Designing a minibinder for plant 40S ribosomal protein S16

The target was 40S ribosomal protein S16 from land plants (Embryophyta).

Target sequence: MAAVLTRPTPGTVQCFGRKKTAVAVAYCKPGRGLIKVNGAPIELIRPEMLRLKAFEPILLAGRSRFKDIDMRIRVRGGGKTSQIYSIRQAIAKSLVAYYQKYVDEAAKKEVKEIFGRYDRTLLVADPRRCEPKKFGGRGARARFQKSYR

Starting binder sequence: QREEEREEYRKELKRLTDELKEAIEEKDPERIYETIDLLWGLSTDEFDGELFGNPEFDNALFAGVEILQ

Modelled complex:
């Protein structure tokens, strides 16, 4: 009985994104560039600001890289913003994983670098609670607290 | 005929969802991953409503993901 469970579809990838308590599960297979979230096309996300956030991996990597991939996403938990960030991460991780498995390492590195340059949290589980390089230049707060001792 | 295909889709969706629940009970990560992969293999443009509108699948999917993560 257990031996009957064979992999049904070559060229597939399954990835997860997470933000706070929100979890997104993305499934990719060869296709025509379809991206659906909870059964609705990603283009129907509202409001526009959150839709643009969800589109960031697509805008950064270019539509040509997503053209041959169908991606279906389930998201649950958290608030609306957290869900969008989890979707965003799931999409980015899925493209990188797809390229690693079915394209080549050089193409994967290029995509990974593009995402990492823009926003590290696209690919990395949120270390959360601020692990950022932008702390020193703009954060007058920490300097305000400590520098005057 | 289209209804026959949809009904066969529903049967397979239910069968695989039950398999996933069993794998979750056994806490077998390899079987969980493989069964989720098979369930996603049922996704098509024609039957998206059956997959995305199924609360049993949705609940089992996220329960399985918690074990895999």
């Amino acid at each position: 009985m257990a031996a009957v469970l064979t992999r049904p579809t070559p060229g597939t990838v399954q990835c997860f994104g997470r933000k706070k308590t929100a979890v997104a599960v993305a499934y990719c297979k060869p296709g025509r560039g379809l991206i659906k979230v909870n059964g609705a096309p990603i283009e129907l996300i509202r409001p526009e600001m959150l839709r643009l956030k969800a589109f960031e991996p697509i805008l950064l990597a270019g539509r040509s890289r997503f053209k041959d991939i169908d991606m279906r996403i389930r998201v649950r938990g958290g608030g609306k913003t957290s869900q969008i960030y989890s979707i965003r991460q799931a999409i980015a991780k899925s493209l990188v994983a797809y390229y690693q498995k079915y394209v080549d390492e050089a193409a994967k590195k290029e995509v990974k670098e593009i995402f990492g340059r823009y926003d590290r949290t696209l690919l990395v589980a949120d270390p959360r609670r601020c692990e950022p390089k932008k702390f020193g230049g703009r954060g007058a707060r920490a300097r305000f607290q400590k520098s005057y001792r | 005929q289209r209804e026959e295909e949809r009904e066969e889709y529903r049967k397979e969706l239910k069968r695989l969802t039950d398999e996933l629940k069993e794998a979750i009970e056994e806490k077998d990560p390899e079987r969980i991953y493989e069964t989720i992969d098979l369930l996603w293999g049922l996704s098509t443009d024609e039957f998206d409503g059956e997959l995305f509108g199924n609360p049993e699948f949705d609940n089992a999917l996220f329960a399985g993901v918690e074990i895999l993560q």

Every structure and binding outcome described here came from computation rather than experiment.

The first candidate was L16G/E66D. In the starting design, which served as the initial reference, binder Leu16 made no steady target contact, while Glu66 formed a salt bridge with target Arg18. With the pair introduced, predicted affinity held steady, and the reference was kept. Gly16 stayed out of contact, the shorter Asp66 only grazed target Arg18, and binder Gln69 now packed against that arginine. The salt bridge appeared dispensable, perhaps because Gln69 compensated.

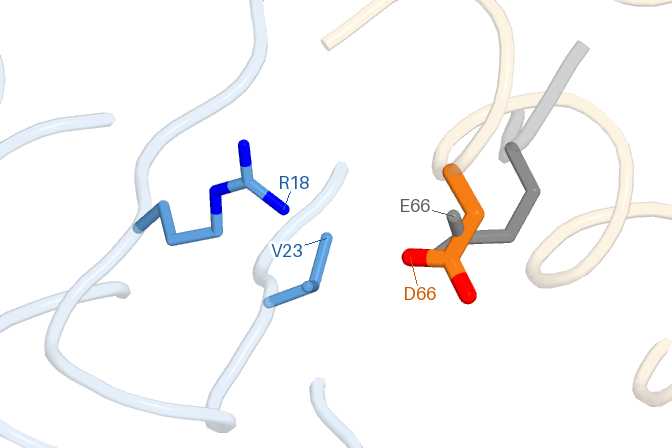
E66D is shown with target Arg18 and Val23, with the old side chain in gray, the new one in orange and target residues in blue, as in the other close-ups. Dashes in these pictures mark polar contacts in a single prediction; the text goes by what most predictions agree on, which may be fewer bonds.

D37E/W40K altered the binder's second helix, where Asp37 brushed target Pro8, Thr12, Gln14 and Tyr27, and Trp40 packed against target Tyr27 and Arg72. Judged against the reference, the predicted hold was looser, and the pair was dropped. No reliable pose emerged. Replacing a broad aromatic ring with a positive charge beside an arginine was a plausible cause, though the two mutations were not separated.

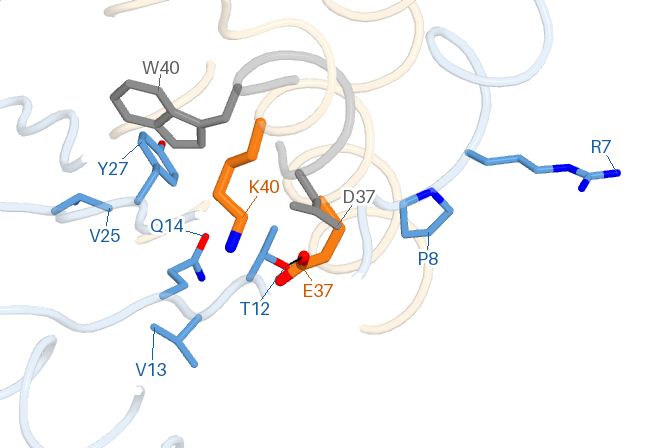
W40K and D37E are shown with target Pro8, Thr12, Gln14 and Tyr27.

D58L/N59D changed the fourth helix. Binder Asp58 formed salt bridges with target Arg74 and Arg76, and Asn59 hydrogen-bonded to the same Arg76. The computed binding call was a loss, so the reference stood. The complex could not be modelled with confidence. Leucine cannot pair with arginine's charge, and an acid moved one position along may have been poorly placed to substitute.

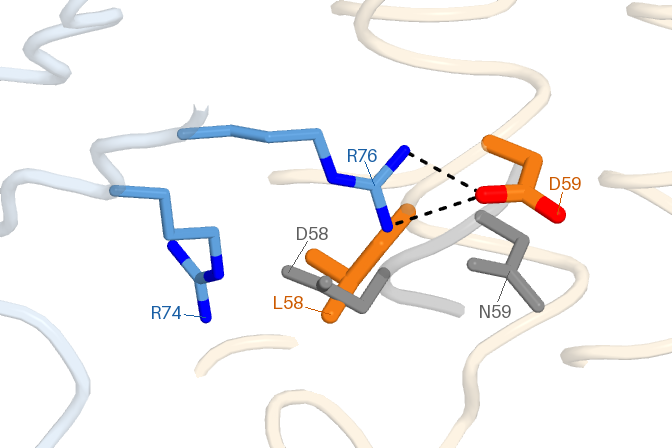
D58L and N59D are shown with target Arg74 and Arg76.

Next came D48E/L68I. Binder Asp48, in the third helix, formed salt bridges with target Lys36 and Arg72, while Leu68 rested on target Phe16. The mutant was expected to bind about as avidly as the reference and was not adopted. Glu48 kept the salt bridges and Ile68 kept the packing, suggesting that both sites accepted a chemically similar residue. Elsewhere, binder Trp40 reached target Val25, while binder Phe52 left target Asn38 and Gly39.

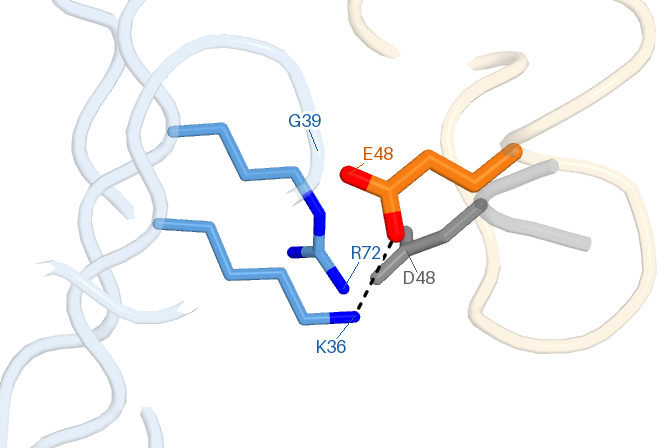
D48E is shown with target Lys36, Gly39 and Arg72.

D58W/L61I replaced the binder aspartate that bridged target Arg74 and Arg76, along with a leucine that packed on Arg74. Predicted affinity fell, and the mutations were discarded. The binder's placement was uncertain. As with Leu58, loss of the negative charge was a likely contributor, although the branched Ile61 might also have disturbed helix packing.

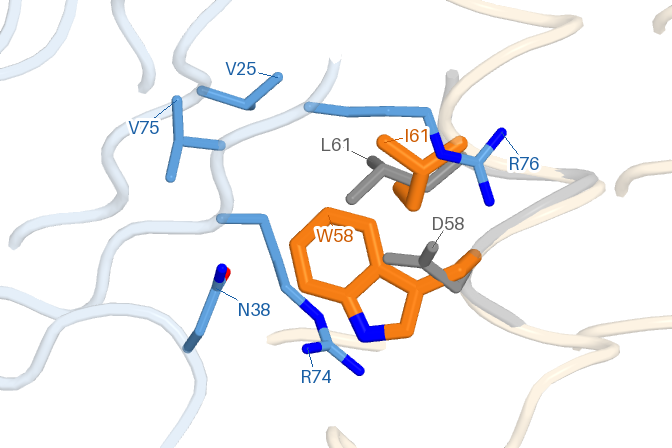
D58W and L61I are overlaid on the reference pose with target Val25, Arg74 and Arg76.

In D37L/W40S, the binder exchanged Asp37, with its light contacts around target Thr12, and Trp40, which lay against target Tyr27 and Arg72. The modelled hold was looser than that of the reference, which remained in place. No dependable pose was found. Serine is small and neutral, so this result and the earlier one with lysine could both reflect loss of the tryptophan's surface, though position 37 changed each time too.

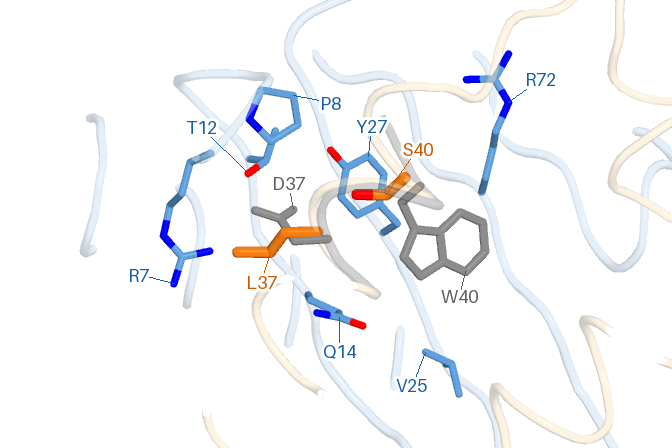
W40S and D37L are overlaid on the reference pose with target Thr12, Gln14, Tyr27 and Arg72.

D48Y/F57D involved the binder acid paired with target Lys36 and Arg72, plus Phe57, which had no steady target contact. The predicted result was a large loss, and neither mutation was retained. The model gave no trustworthy arrangement. Tyrosine could not supply the salt bridges, and a charge replacing Phe57 may have unsettled the binder's own fold.

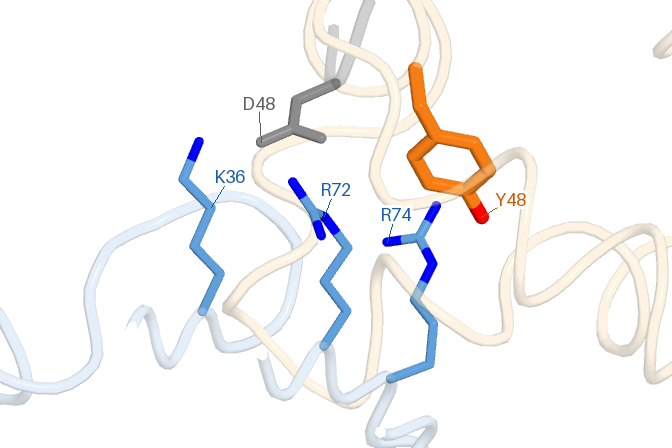
D48Y is overlaid on the reference pose with target Lys36, Arg72 and Arg74.

The single mutation D37N removed the charge from a binder residue that brushed target Pro8, Thr12, Gln14 and Tyr27. This mutant was predicted to bind much as the reference did and did not replace it. Asn37 still lightly touched target Thr12, Gln14 and Tyr27, so the charge seemed to matter little there.

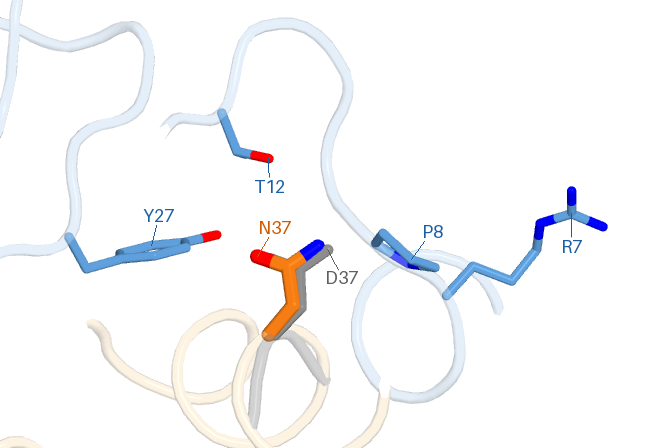
D37N is shown with target Arg7, Pro8, Thr12 and Tyr27.

E12L/I36T/D37N/D48E combined changes in three helices. Binder Glu12 had no steady target contact, Ile36 packed on target Gln14, Asp37 skimmed the surface around target Thr12, and Asp48 paired with target Lys36 and Arg72. Predicted affinity rose, and this candidate became the reference with all four mutations. Thr36 now hydrogen-bonded to target Gln14, Glu48 kept the salt bridges, Asn37 remained a light contact, and Leu12 made no steady one. Binder Tyr33 gained a hydrogen bond to the backbone of target Gln14, and Trp40 packed on target Val25. Binder Ser43, Asp45 and Phe52 lost contacts with target Lys29, Arg32 and Asn38, respectively. Better polar pairing around Gln14 offered a reasonable explanation, but no mutation could be credited alone.

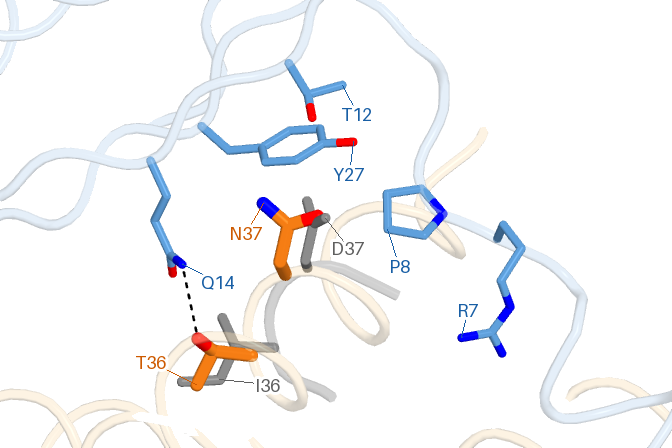
D37N and I36T are shown with target Thr12, Gln14 and Tyr27.

F47Y/F52L changed two phenylalanines in the binder's third helix. Phe47 had no steady target contact, whereas Phe52 now lay on target Arg72 and Arg74. The predicted hold was firmer, and both mutations entered the reference. Tyr47 stayed off the target, Leu52 packed on target Asn38 instead of the arginines, and binder Asp45 regained its salt bridge with target Arg32. The smaller leucine may have let this region settle more comfortably, though the tyrosine could have contributed through the fold.

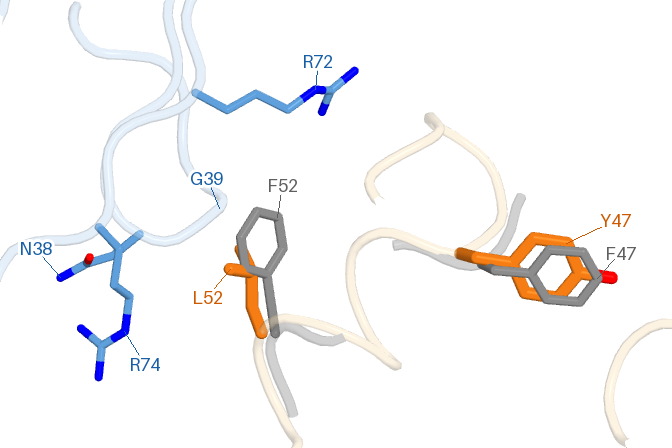
F52L and F47Y are shown with target Asn38, Gly39, Arg72 and Arg74.

N37D/W40F followed. In the current reference, binder Asn37 hydrogen-bonded to target Thr12, while Trp40 hydrogen-bonded to target Gln14 and packed against it and against Val25, Tyr27, Arg72 and Arg74. The computed call was a large loss, and the pair was set aside. Asp37 preserved the bond to Thr12. Phe40 still touched target Val25, Tyr27 and Arg74 but lost Gln14 and Arg72. Binder Leu52 and Asp58 added contacts with target Arg74 and Arg76, respectively, while binder Phe62 left target Val25 and Gln69 left target Phe16. Because aspartate and asparagine had seemed interchangeable at position 37, the likelier cause was phenylalanine, which lacks tryptophan's breadth and ring NH.

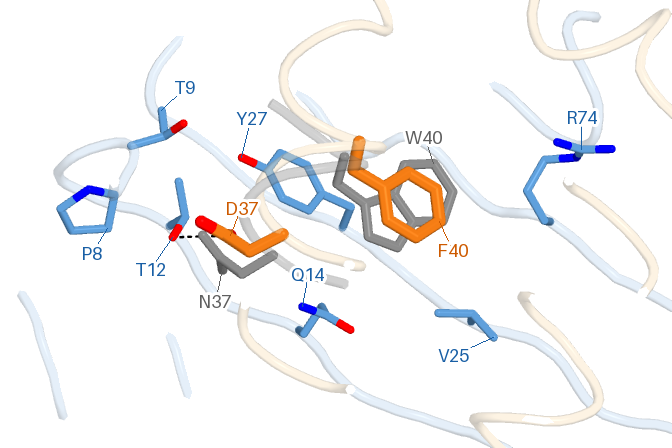
W40F and N37D are shown with target Thr12, Gln14, Val25, Tyr27 and Arg74.

L12I/W40D altered binder Leu12, which by now packed on target Leu5, and Trp40, with its bond to target Gln14 and broad packing on the target's strands. The mutant was expected to bind far less avidly than the reference and went no further. It yielded no convincing pose. Although nearby arginines might seem to invite an acid, aspartate probably could not replace the ring's coverage of target Val25 and Tyr27.

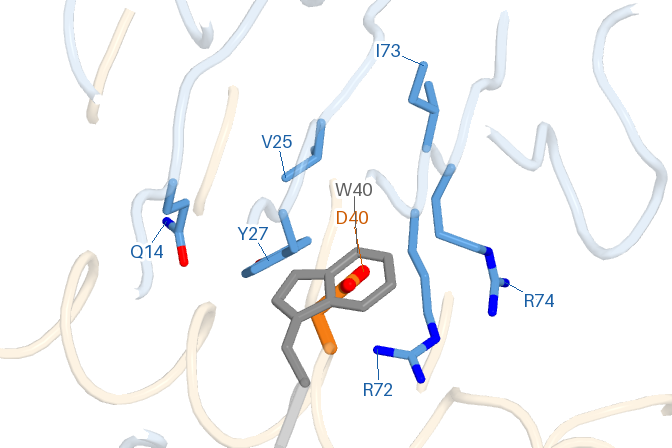
W40D is shown with target Gln14, Val25, Tyr27, Arg72 and Arg74.

W40D/E48L paired the same substitution of the binder's broadly packed tryptophan with replacement of the glutamate bridging target Lys36 and Arg72. Predicted affinity fell sharply, leaving the reference unchanged. The binding geometry was unresolved. Aromatic packing and charge pairing were probably both sacrificed, in unknown proportions.

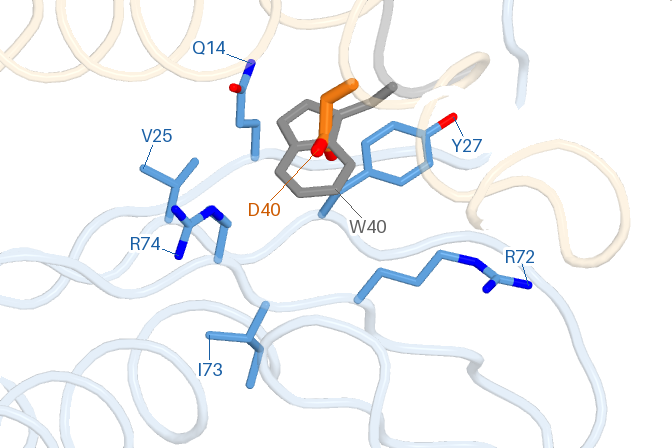
W40D is overlaid on the reference pose with target Gln14, Val25, Tyr27, Arg72 and Arg74.

S43E/L52F/F62T/L68F spanned much of the interface. Binder Ser43 made a backbone hydrogen bond with target Arg72, Leu52 touched target Asn38, and Leu68 rested on target Phe16. Binder Phe62 covered target Val23, Val25, Arg74, Val75 and Arg76. The modelled hold was far looser, and none of the mutations was kept. No pose was well supported. Shrinking Phe62 to threonine plausibly uncovered the valine patch, but the other changes prevented firm attribution.

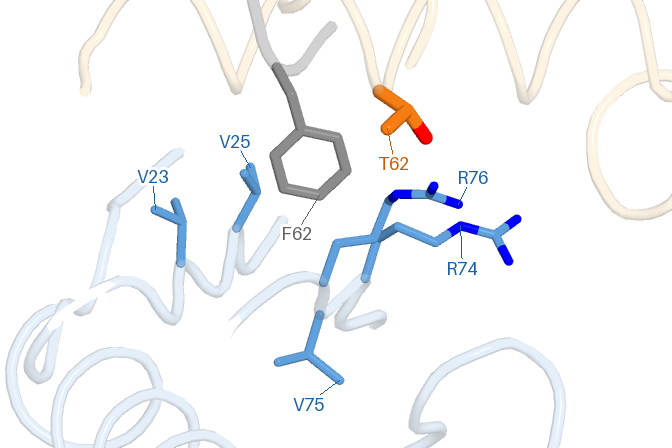
F62T is shown with target Val23, Val25, Arg74, Val75 and Arg76.

P29K replaced a proline in the binder's second helix that made no steady target contact. The predicted call was a gain, and the mutant became the reference. Lys29 also stayed off the target, so contacts did not explain the result. An effect on the binder's own helix was possible.

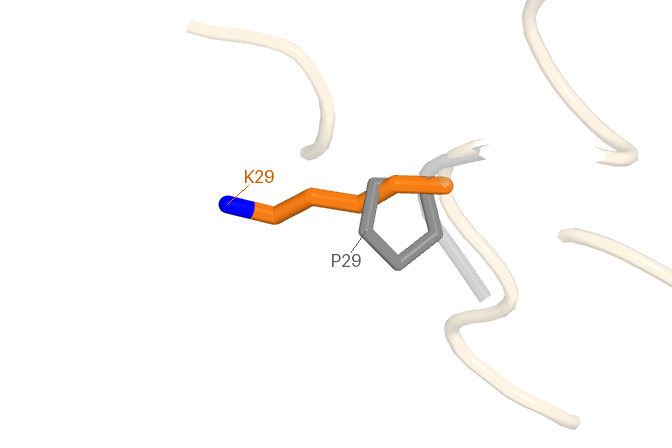
P29K is shown with no target residue close enough to be drawn.

Y9F/L12T changed the first helix, where binder Tyr9 had no steady target contact and Leu12 now only grazed target Ala2. The mutant was expected to bind more avidly than the reference, and both mutations were carried forward. Neither new residue held a steady contact, but binder Glu19 gained packing on target Leu5, and binder Glu48 on target Arg72. Any benefit was probably indirect, perhaps a small shift of the helices.

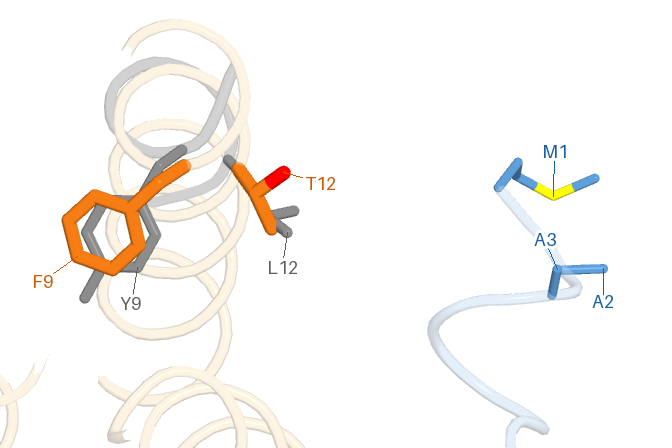
L12T and Y9F are shown with target Met1, Ala2 and Ala3.

E34Q/F62Q replaced binder Glu34, which just reached target Leu5, and Phe62, which covered target Val23, Val25 and Val75 and packed on Arg74 and Arg76. Predicted affinity dropped steeply, and the reference was retained. The binder could not be placed reliably. Like threonine, polar glutamine seemed a poor substitute for a ring on this patch, although neither was tested alone.

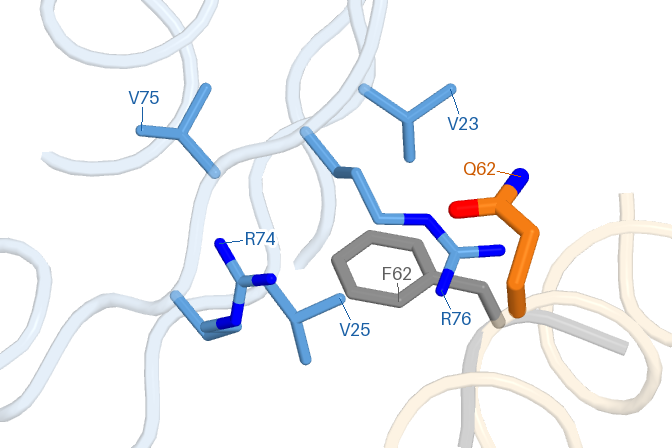
F62Q is overlaid on the reference pose with target Val23, Val25, Arg74, Val75 and Arg76.

The best design overall was the reference established by Y9F/L12T. It differed from the start by Y9F/E12T/P29K/I36T/D37N/F47Y/D48E/F52L, had a confidently modelled interface, and was predicted to bind far better.

Final binder sequence: QREEEREEFRKTLKRLTDELKEAIEEKDKERIYETTNLLWGLSTDEYEGELLGNPEFDNALFAGVEILQ

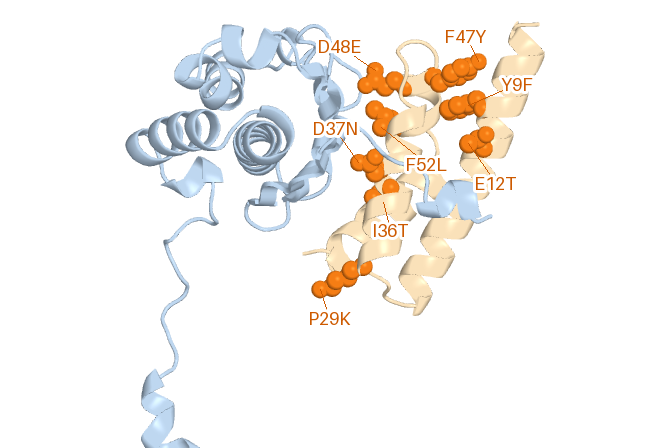
The final complex is shown with the target in pale blue, the binder in pale orange and the side chains that differ from the start as orange spheres.

Taken together, the predictions favored a binder that covered the target's strands with aromatic rings and met its basic residues with acids. The preferred rings were tryptophan at binder position 40, across target Gln14, Val25, Tyr27, Arg72 and Arg74, and phenylalanine at 62, over target Val23, Val25 and Val75. The acids were aspartate or glutamate at 48, facing target Lys36 and Arg72, and aspartate at 58, facing target Arg74 and Arg76, with Asp45 adding bridges to target Arg32 and Arg72. Around these, the favored design used binder Tyr33, Thr36 and Asn37 for hydrogen bonds to target Gln14 and Thr12, Leu52 against target Asn38, and aliphatic residues at 61, 65 and 68 over target Val25 and Phe16. The charges at binder positions 37 and 66 appeared optional, and changes away from the interface sometimes helped. The predictions argued against smaller or polar replacements for Trp40 and Phe62, and against uncharged, bulky residues at 48 and 58, with the caveat that each was tested only alongside other mutations.